# Nanobody mutants against CutA

The target is the divalent-cation tolerance protein CutA from Verrucomicrobiota.

Target sequence: MIQLVLTTFPSSVQARQTARQLVQARLAACGTVLPGAISIYTWNGNLEENRECLLLLKTTTDCVERLQVEIQRMHPYNVPEILSFKADSCFAAYAVWIRQSCTQSEGG

Starting nanobody, numbered sequentially like the target: EVQLVESGGGLVQAGGSLGLSCSASGLTISKNAMGWYRQAPGKQREFVARINSFGLTYYADTVKGRFTISRDNAKNTVYLQMNSLKPEDTAVYYCSSVYGRGAEYWGQGTLVTVSS

Predicted complex (target, then binder):
Amino acid sequence: MIQLVLTTFPSSVQARQTARQLVQARLAACGTVLPGAISIYTWNGNLEENRECLLLLKTTTDCVERLQVEIQRMHPYNVPEILSFKADSCFAAYAVWIRQSCTQSEGG
Amino acid sequence: EVQLVESGGGLVQAGGSLGLSCSASGLTISKNAMGWYRQAPGKQREFVARINSFGLTYYADTVKGRFTISRDNAKNTVYLQMNSLKPEDTAVYYCSSVYGRGAEYWGQGTLVTVSS
Repeated sequence: MIQLVLTTFPSSVQARQTARQLVQARLAACGTVLPGAISIYTWNGNLEENRECLLLLKTTTDCVERLQVEIQRMHPYNVPEILSFKADSCFAAYAVWIRQSCTQSEGG
Repeated sequence: EVQLVESGGGLVQAGGSLGLSCSASGLTISKNAMGWYRQAPGKQREFVARINSFGLTYYADTVKGRFTISRDNAKNTVYLQMNSLKPEDTAVYYCSSVYGRGAEYWGQGTLVTVSS
């Protein structure tokens, strides 16, 4: 029912702009921007260490595929991190608010 | 040192076409996502088009069907072919790349003016 989507951006400016667009499009109820991450990974044979900004999006199962496609479309990375997680439980009033804030696949 | 240099901007009448180029040095475009963004006076920079190392292309809804991003790996150059231009397409166009998940690189921009 409720899903959390994790993605990362090279800056808080891009993360905030992306979150704004996705919330305005009603593909997510909320986007939480968390600066100050350090990502360590191998790219083209080299160990890389970069600062990133996390974006945590709260959405519905009905929206998650469209949300992921829209993130990929806007994302500056060659292979962006886009992970989705189903919530095992959610405070009922918050779940209602998320569903009301997102578009629905049929008849809304 | 990474440098991205745009060229091909100019004045064009509505309905016309214009091709932009972005020449890269200090990075290999075949191994990185390359993109075009634009900024009109008084507005925020907005995404236009992107091509990734796998050849997949992405477009803003406002340009889909009219603009085409492509690249020439031998020349280390990315192109933006702009057709059916509208006055709303008037902006400074920027070439960009992000290496891996880190450094953002930007060109200085090339001005495109579409007159009616």

All structures and outcomes here are model predictions; none comes from an experiment.

## 1. Tyr58Glu, Tyr99Lys and Gly100Asn

With Tyr58Glu, Tyr99Lys and Gly100Asn, predicted affinity falls relative to the starting nanobody, which remains the reference. Originally, Tyr58 in CDR2 rests against target Arg73, Tyr99 in CDR3 against Trp43, and Gly100 only grazes the target. The mutant cannot be placed reliably. Trading aromatic rings for charges may cost packing, but no change is isolated.

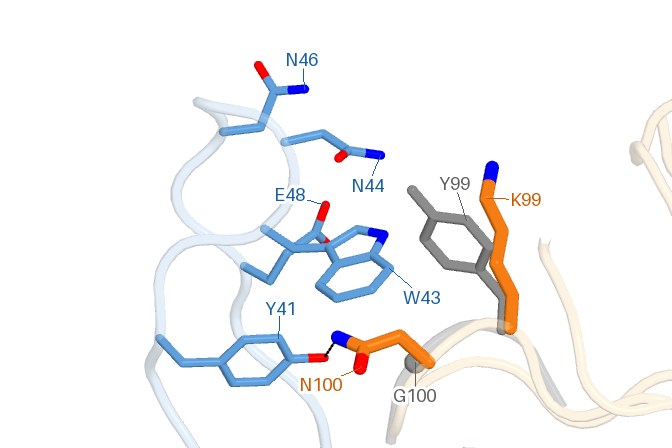
Gly100Asn and Tyr99Lys near target Tyr41, Trp43 and Glu48, with old side chains gray, new ones orange and target residues blue. In every panel, a dashed line is a polar contact in that particular model; only those that persist from model to model count as bonds in the text.

## 2. Val98Asn and Tyr99Leu

The CDR3 pair Val98Asn and Tyr99Leu is disfavored by the calculation. In the reference, Val98 contacts target Pro76 and Tyr77, and Tyr99 contacts Trp43. Altering both may weaken the loop's nonpolar hold, although the mutant's position is too uncertain to tell.

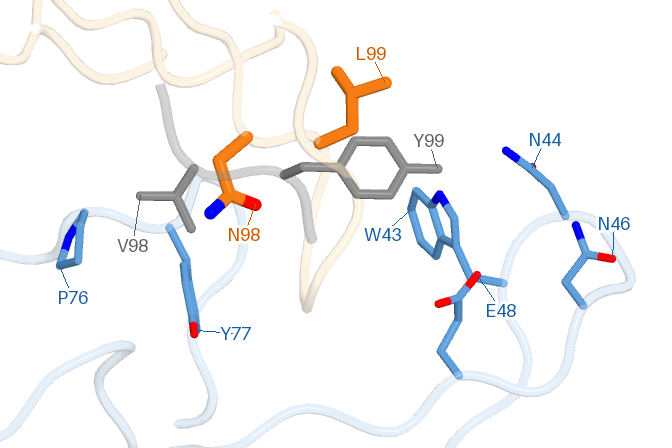
Val98Asn and Tyr99Leu with target Trp43, Pro76 and Tyr77.

## 3. Gly100Phe

Gly100Phe is predicted to bind better and becomes the reference. Where glycine hardly reached the target, the ring lies against Tyr41, Trp43 and Val79, and its backbone hydrogen-bonds to that of target Asn78 and Val79. The nanobody shifts, gaining CDR2 contacts with target Gln72 and Arg73, while its Arg101 loses hydrogen bonds to Thr8 and Tyr41. Covering the hydrophobic patch probably outweighs such losses.

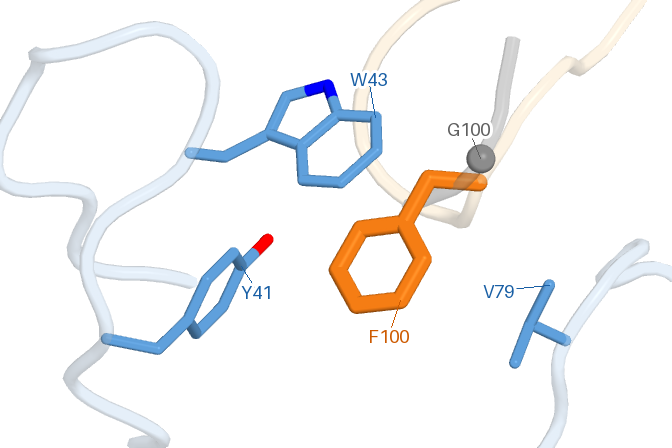
Gly100Phe with target Tyr41, Trp43 and Val79, the old binder superposed on the new pose.

## 4. Arg101Asn

Predicted affinity falls sharply with Arg101Asn. This CDR3 arginine lies against target Tyr41 and Tyr77 and forms a salt bridge with Glu52. The mutant has no dependable pose, plausibly because asparagine lacks both the reach and the charge.

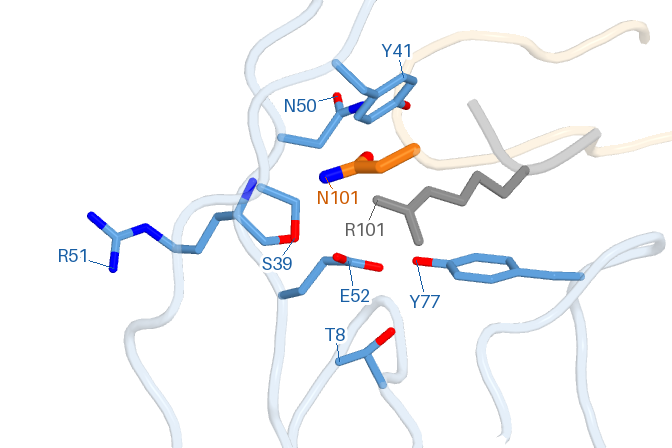
Arg101Asn on the reference pose, with target Tyr41, Glu52 and Tyr77.

## 5. Val98Phe

Val98Phe is strongly disfavored by the calculation. The reference's Val98 now only brushes target Pro76 and Asn78, so there is little contact to lose. A large ring may crowd the site or disturb CDR3, but the mutant's placement is unresolved.

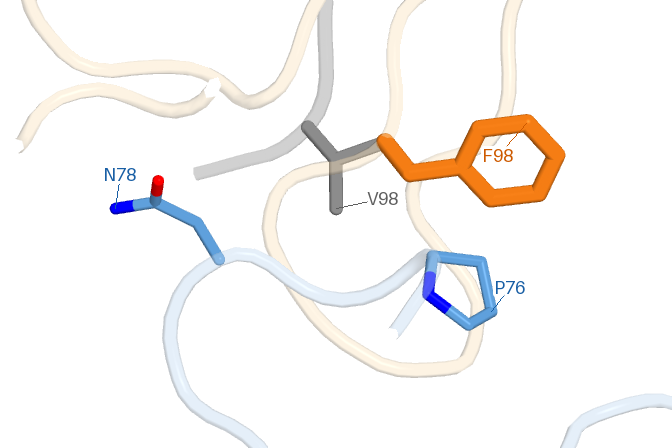
Val98Phe beside target Pro76 and Asn78.

## 6. Ala33Tyr

Ala33Tyr, in CDR1, is predicted to destabilize the complex severely. Ala33 sits against target Asn78 and hydrogen-bonds to it through the backbone. No reliable pose emerges with tyrosine, suggesting that this close approach leaves no room for a ring.

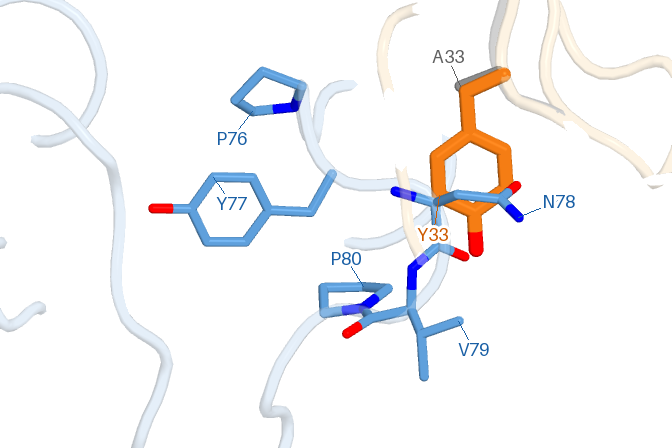
Ala33Tyr on the reference pose, with target Tyr77, Asn78 and Val79.

## 7. Phe54Tyr, Arg101Trp and Ala103Arg

The mutant with Phe54Tyr, Arg101Trp and Ala103Arg is far inferior by the score. In the reference, Phe54 touches target Gln72 and Ala103 makes no lasting contact; the mutant's contacts are uncertain. Losing the Arg101 salt bridge to target Glu52 could suffice, so the other changes cannot be judged.

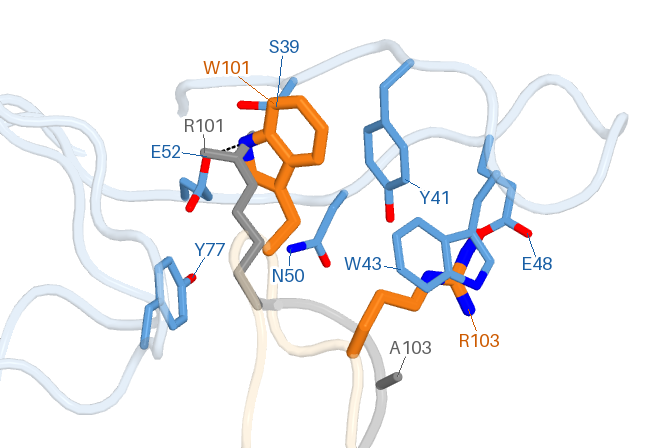
Arg101Trp and Ala103Arg with target Tyr41, Trp43, Glu48 and Glu52.

## 8. Arg101Phe

Arg101Phe is predicted to bind much worse. A ring could in principle pack against target Tyr41 and Tyr77, as arginine does, but cannot pair with Glu52, and the model finds no convincing pose. With polar and aromatic replacements both disfavored, the positive charge appears important.

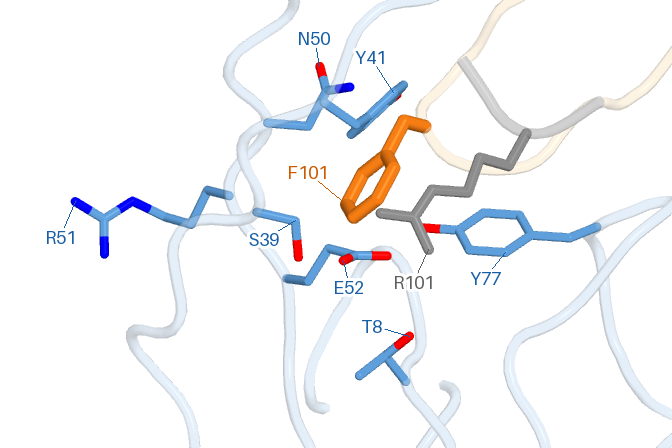
Arg101Phe on the reference pose, with target Tyr41, Glu52 and Tyr77.

## 9. Arg50Tyr

With Arg50Tyr, in CDR2, predicted affinity drops steeply. Arg50 hydrogen-bonds to the backbone of target Met74 and His75 and leans on Pro76. Arginine suits the free carbonyls at a helix end, an arrangement tyrosine probably cannot reproduce; the mutant's pose is unreliable.

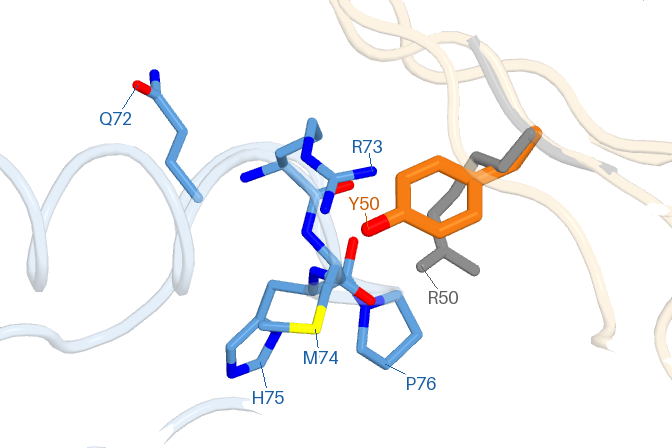
Arg50Tyr on the reference pose, with target Met74, His75 and Pro76.

## 10. Val98Asn and Ala103Lys

Together, Val98Asn and Ala103Lys are predicted to stabilize the complex greatly, and this mutant becomes the reference. Asn98 settles against target Tyr77, where valine only skimmed Pro76 and Asn78. Unlike alanine, Lys103 reaches the target, lying along Trp43 and forming a salt bridge with Glu48. Backbone hydrogen bonds from CDR3 also rearrange. Lysine seems well matched to a ring beside an acid, though either change may contribute.

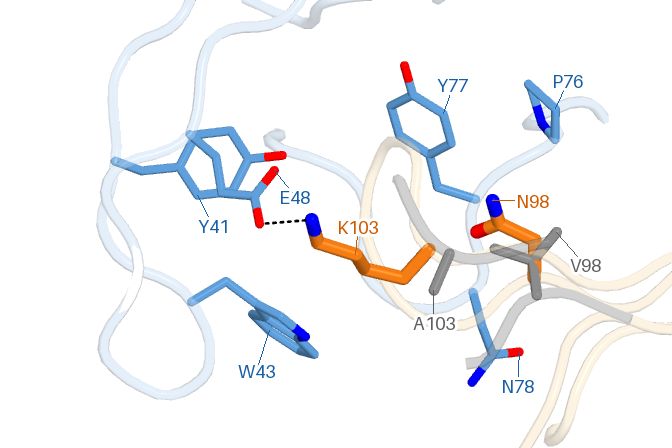
Val98Asn and Ala103Lys with target Trp43, Glu48 and Tyr77.

## 11. Leu56Tyr, Asn98Ile and Lys103Val

The calculation strongly disfavors Leu56Tyr, Asn98Ile and Lys103Val in combination. Tyr56 keeps leucine's contacts with target Gln72 and Arg73 and adds Val69. However, Ile98 no longer rests on target Tyr77, and Val103 loses both Trp43 and Glu48. Undoing these CDR3 contacts is the likely cost.

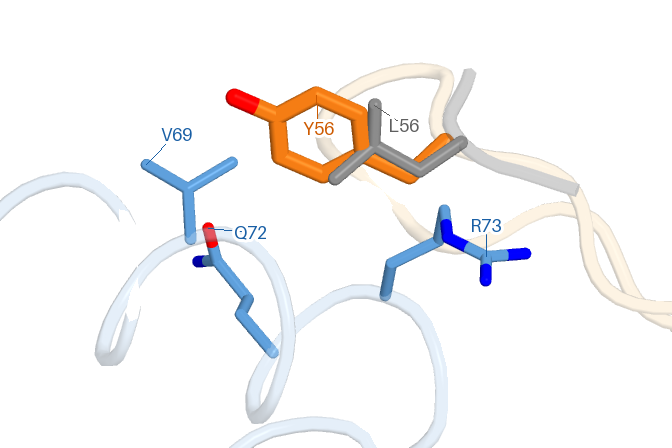
Leu56Tyr with target Val69, Gln72 and Arg73.

## 12. Asn32Tyr and Tyr99Leu

Asn32Tyr with Tyr99Leu leaves predicted affinity about level, and the reference stands. Either residue at CDR1 position 32 only grazes target Asn78. Leu99 gives up tyrosine's packing on target Val79 and its backbone bond to Asn78, but keeps the Trp43 contact and the backbone bond to Val79. A ring seems dispensable at position 99 in this background.

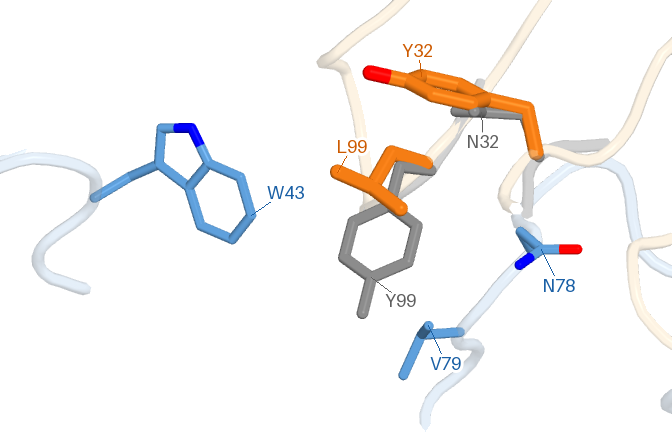
Tyr99Leu and Asn32Tyr with target Trp43, Asn78 and Val79.

## 13. Arg50Thr and Phe54Ser

Arg50Thr with Phe54Ser is predicted to bind far worse, and the mutant cannot be positioned with confidence. Threonine is probably too short to replace Arg50 at target Met74, His75 and Pro76, while serine removes the ring that touched Gln72.

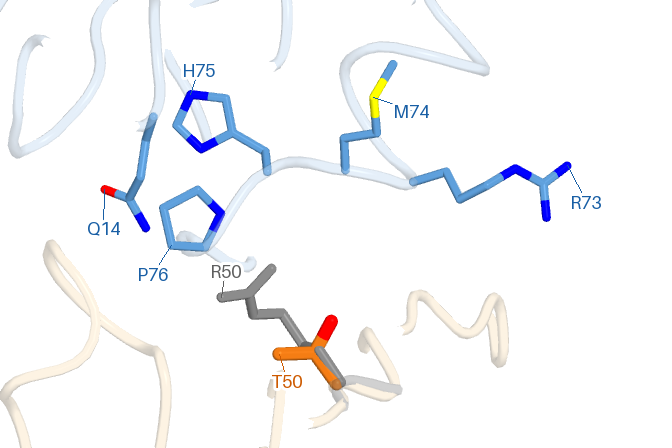
Arg50Thr on the reference pose, with target Met74, His75 and Pro76.

## 14. Arg50Met, Asn52Gly and Phe54Trp

Predicted affinity falls heavily with Arg50Met, Asn52Gly and Phe54Trp. In the reference, Arg50 and Asn52 hydrogen-bond to the backbone of target Met74 and Gln72, respectively, and Phe54 touches Gln72. Neither methionine nor glycine has a side-chain donor, which may explain the lack of a settled pose, though the bulkier Trp54 could contribute.

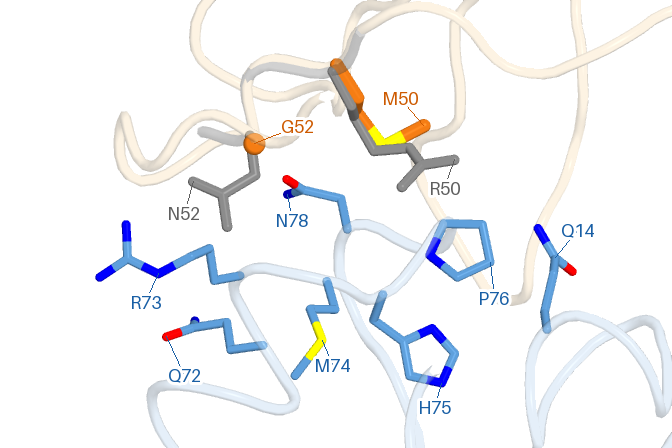
Arg50Met and Asn52Gly on the reference pose, with target Gln72, Met74 and His75.

## 15. Asn52Tyr

Asn52Tyr alone is far inferior by the score. It replaces the compact amide bonded to the backbone of target Gln72, and no trustworthy pose results. The ring may be too large for this position.

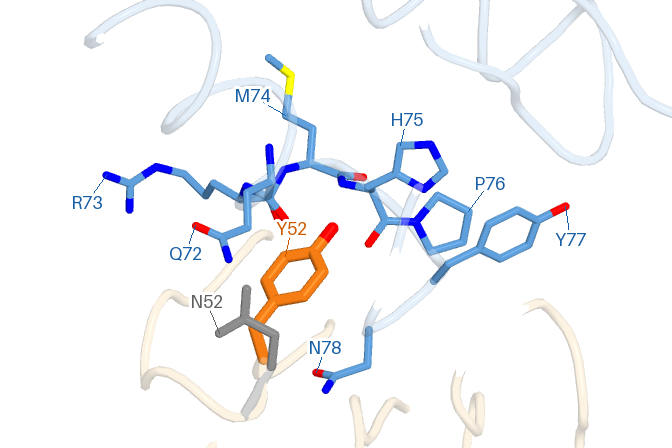
Asn52Tyr on the reference pose, with target Gln72, Arg73 and Asn78.

## 16. Tyr58Phe and Phe100Ile

The pair Tyr58Phe and Phe100Ile is predicted to destabilize the complex. Phe58 stays against target Arg73 and Met74 but, lacking the hydroxyl, loses the hydrogen bond and packing with Gln21. Ile100 retains target Trp43 and Val79 but not Tyr41, and the binder's Arg101 slips off Tyr77. Either change could account for the decline.

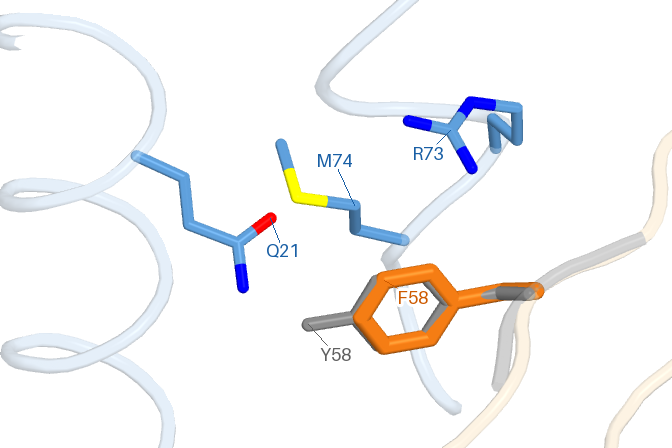
Tyr58Phe with target Gln21, Arg73 and Met74.

## 17. Ile29Phe, Thr57Ile and Tyr99Leu

With Ile29Phe, Thr57Ile and Tyr99Leu, predicted affinity rises, and the mutant becomes the reference. Position 29 in CDR1 still makes no steady contact, and position 57 in CDR2 still only brushes target Arg73. Leu99 keeps target Trp43 but loses tyrosine's links to Asn78 and Val79. The binder's Arg50 regains a hydrogen bond to His75, while Asn52 and Phe54 leave Gln72. These contacts do not explain the gain.

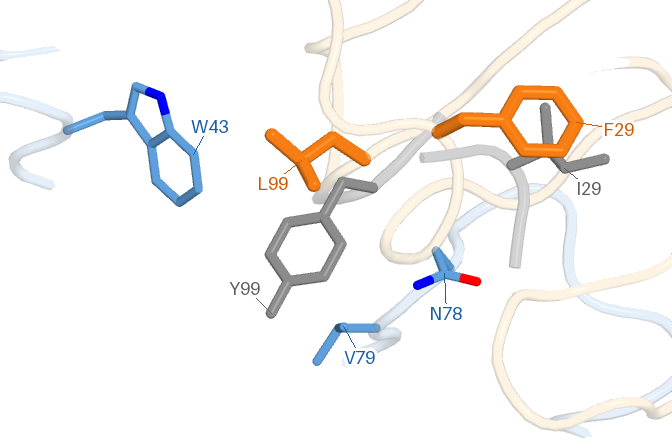
Tyr99Leu and Ile29Phe with target Trp43, Asn78 and Val79.

## The final design

Mutant 17 is the best overall, with a confidently modelled interface and far higher predicted affinity than the start. It carries Ile29Phe, Thr57Ile, Val98Asn, Tyr99Leu, Gly100Phe and Ala103Lys. Val98Asn and Tyr99Leu were disfavored as a pair in the starting nanobody, so their effects appear to depend on context.

Final sequence: EVQLVESGGGLVQAGGSLGLSCSASGLTFSKNAMGWYRQAPGKQREFVARINSFGLIYYADTVKGRFTISRDNAKNTVYLQMNSLKPEDTAVYYCSSNLFRGKEYWGQGTLVTVSS

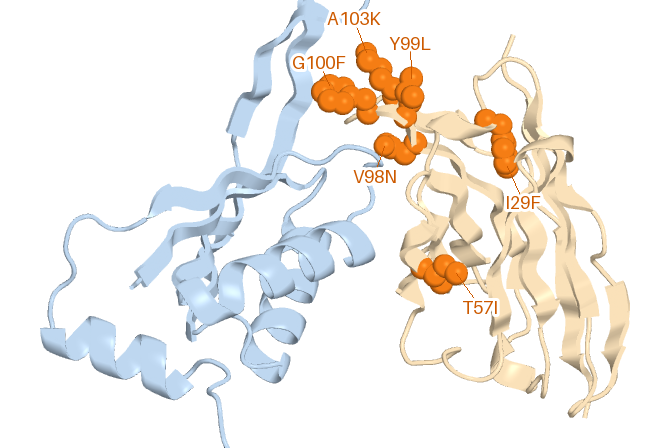
The final complex, with the target pale blue, the binder pale orange and side chains that differ from the start as orange spheres.

## What CutA wants from a binder

In CDR3, the predictions favor an aromatic ring at position 100 covering target Tyr41, Trp43 and Val79, with long, positive side chains nearby: Arg101 for target Glu52 and Glu81, and Lys103 for Trp43 and Glu48. The best design also sets Asn98 against target Tyr77 and the Asn78 backbone, and a hydrophobic residue at 99 against Trp43.

In CDR1 and CDR2, they favor Arg50 bonding to the backbone of target Met74 and His75, Tyr58 reaching Gln21, and a small Ala33 beside Asn78, which the binder's Ser53 also hydrogen-bonds.

The changes to avoid, by these calculations, are replacing Arg50 or Arg101 and putting large rings at positions 33, 52 or 98.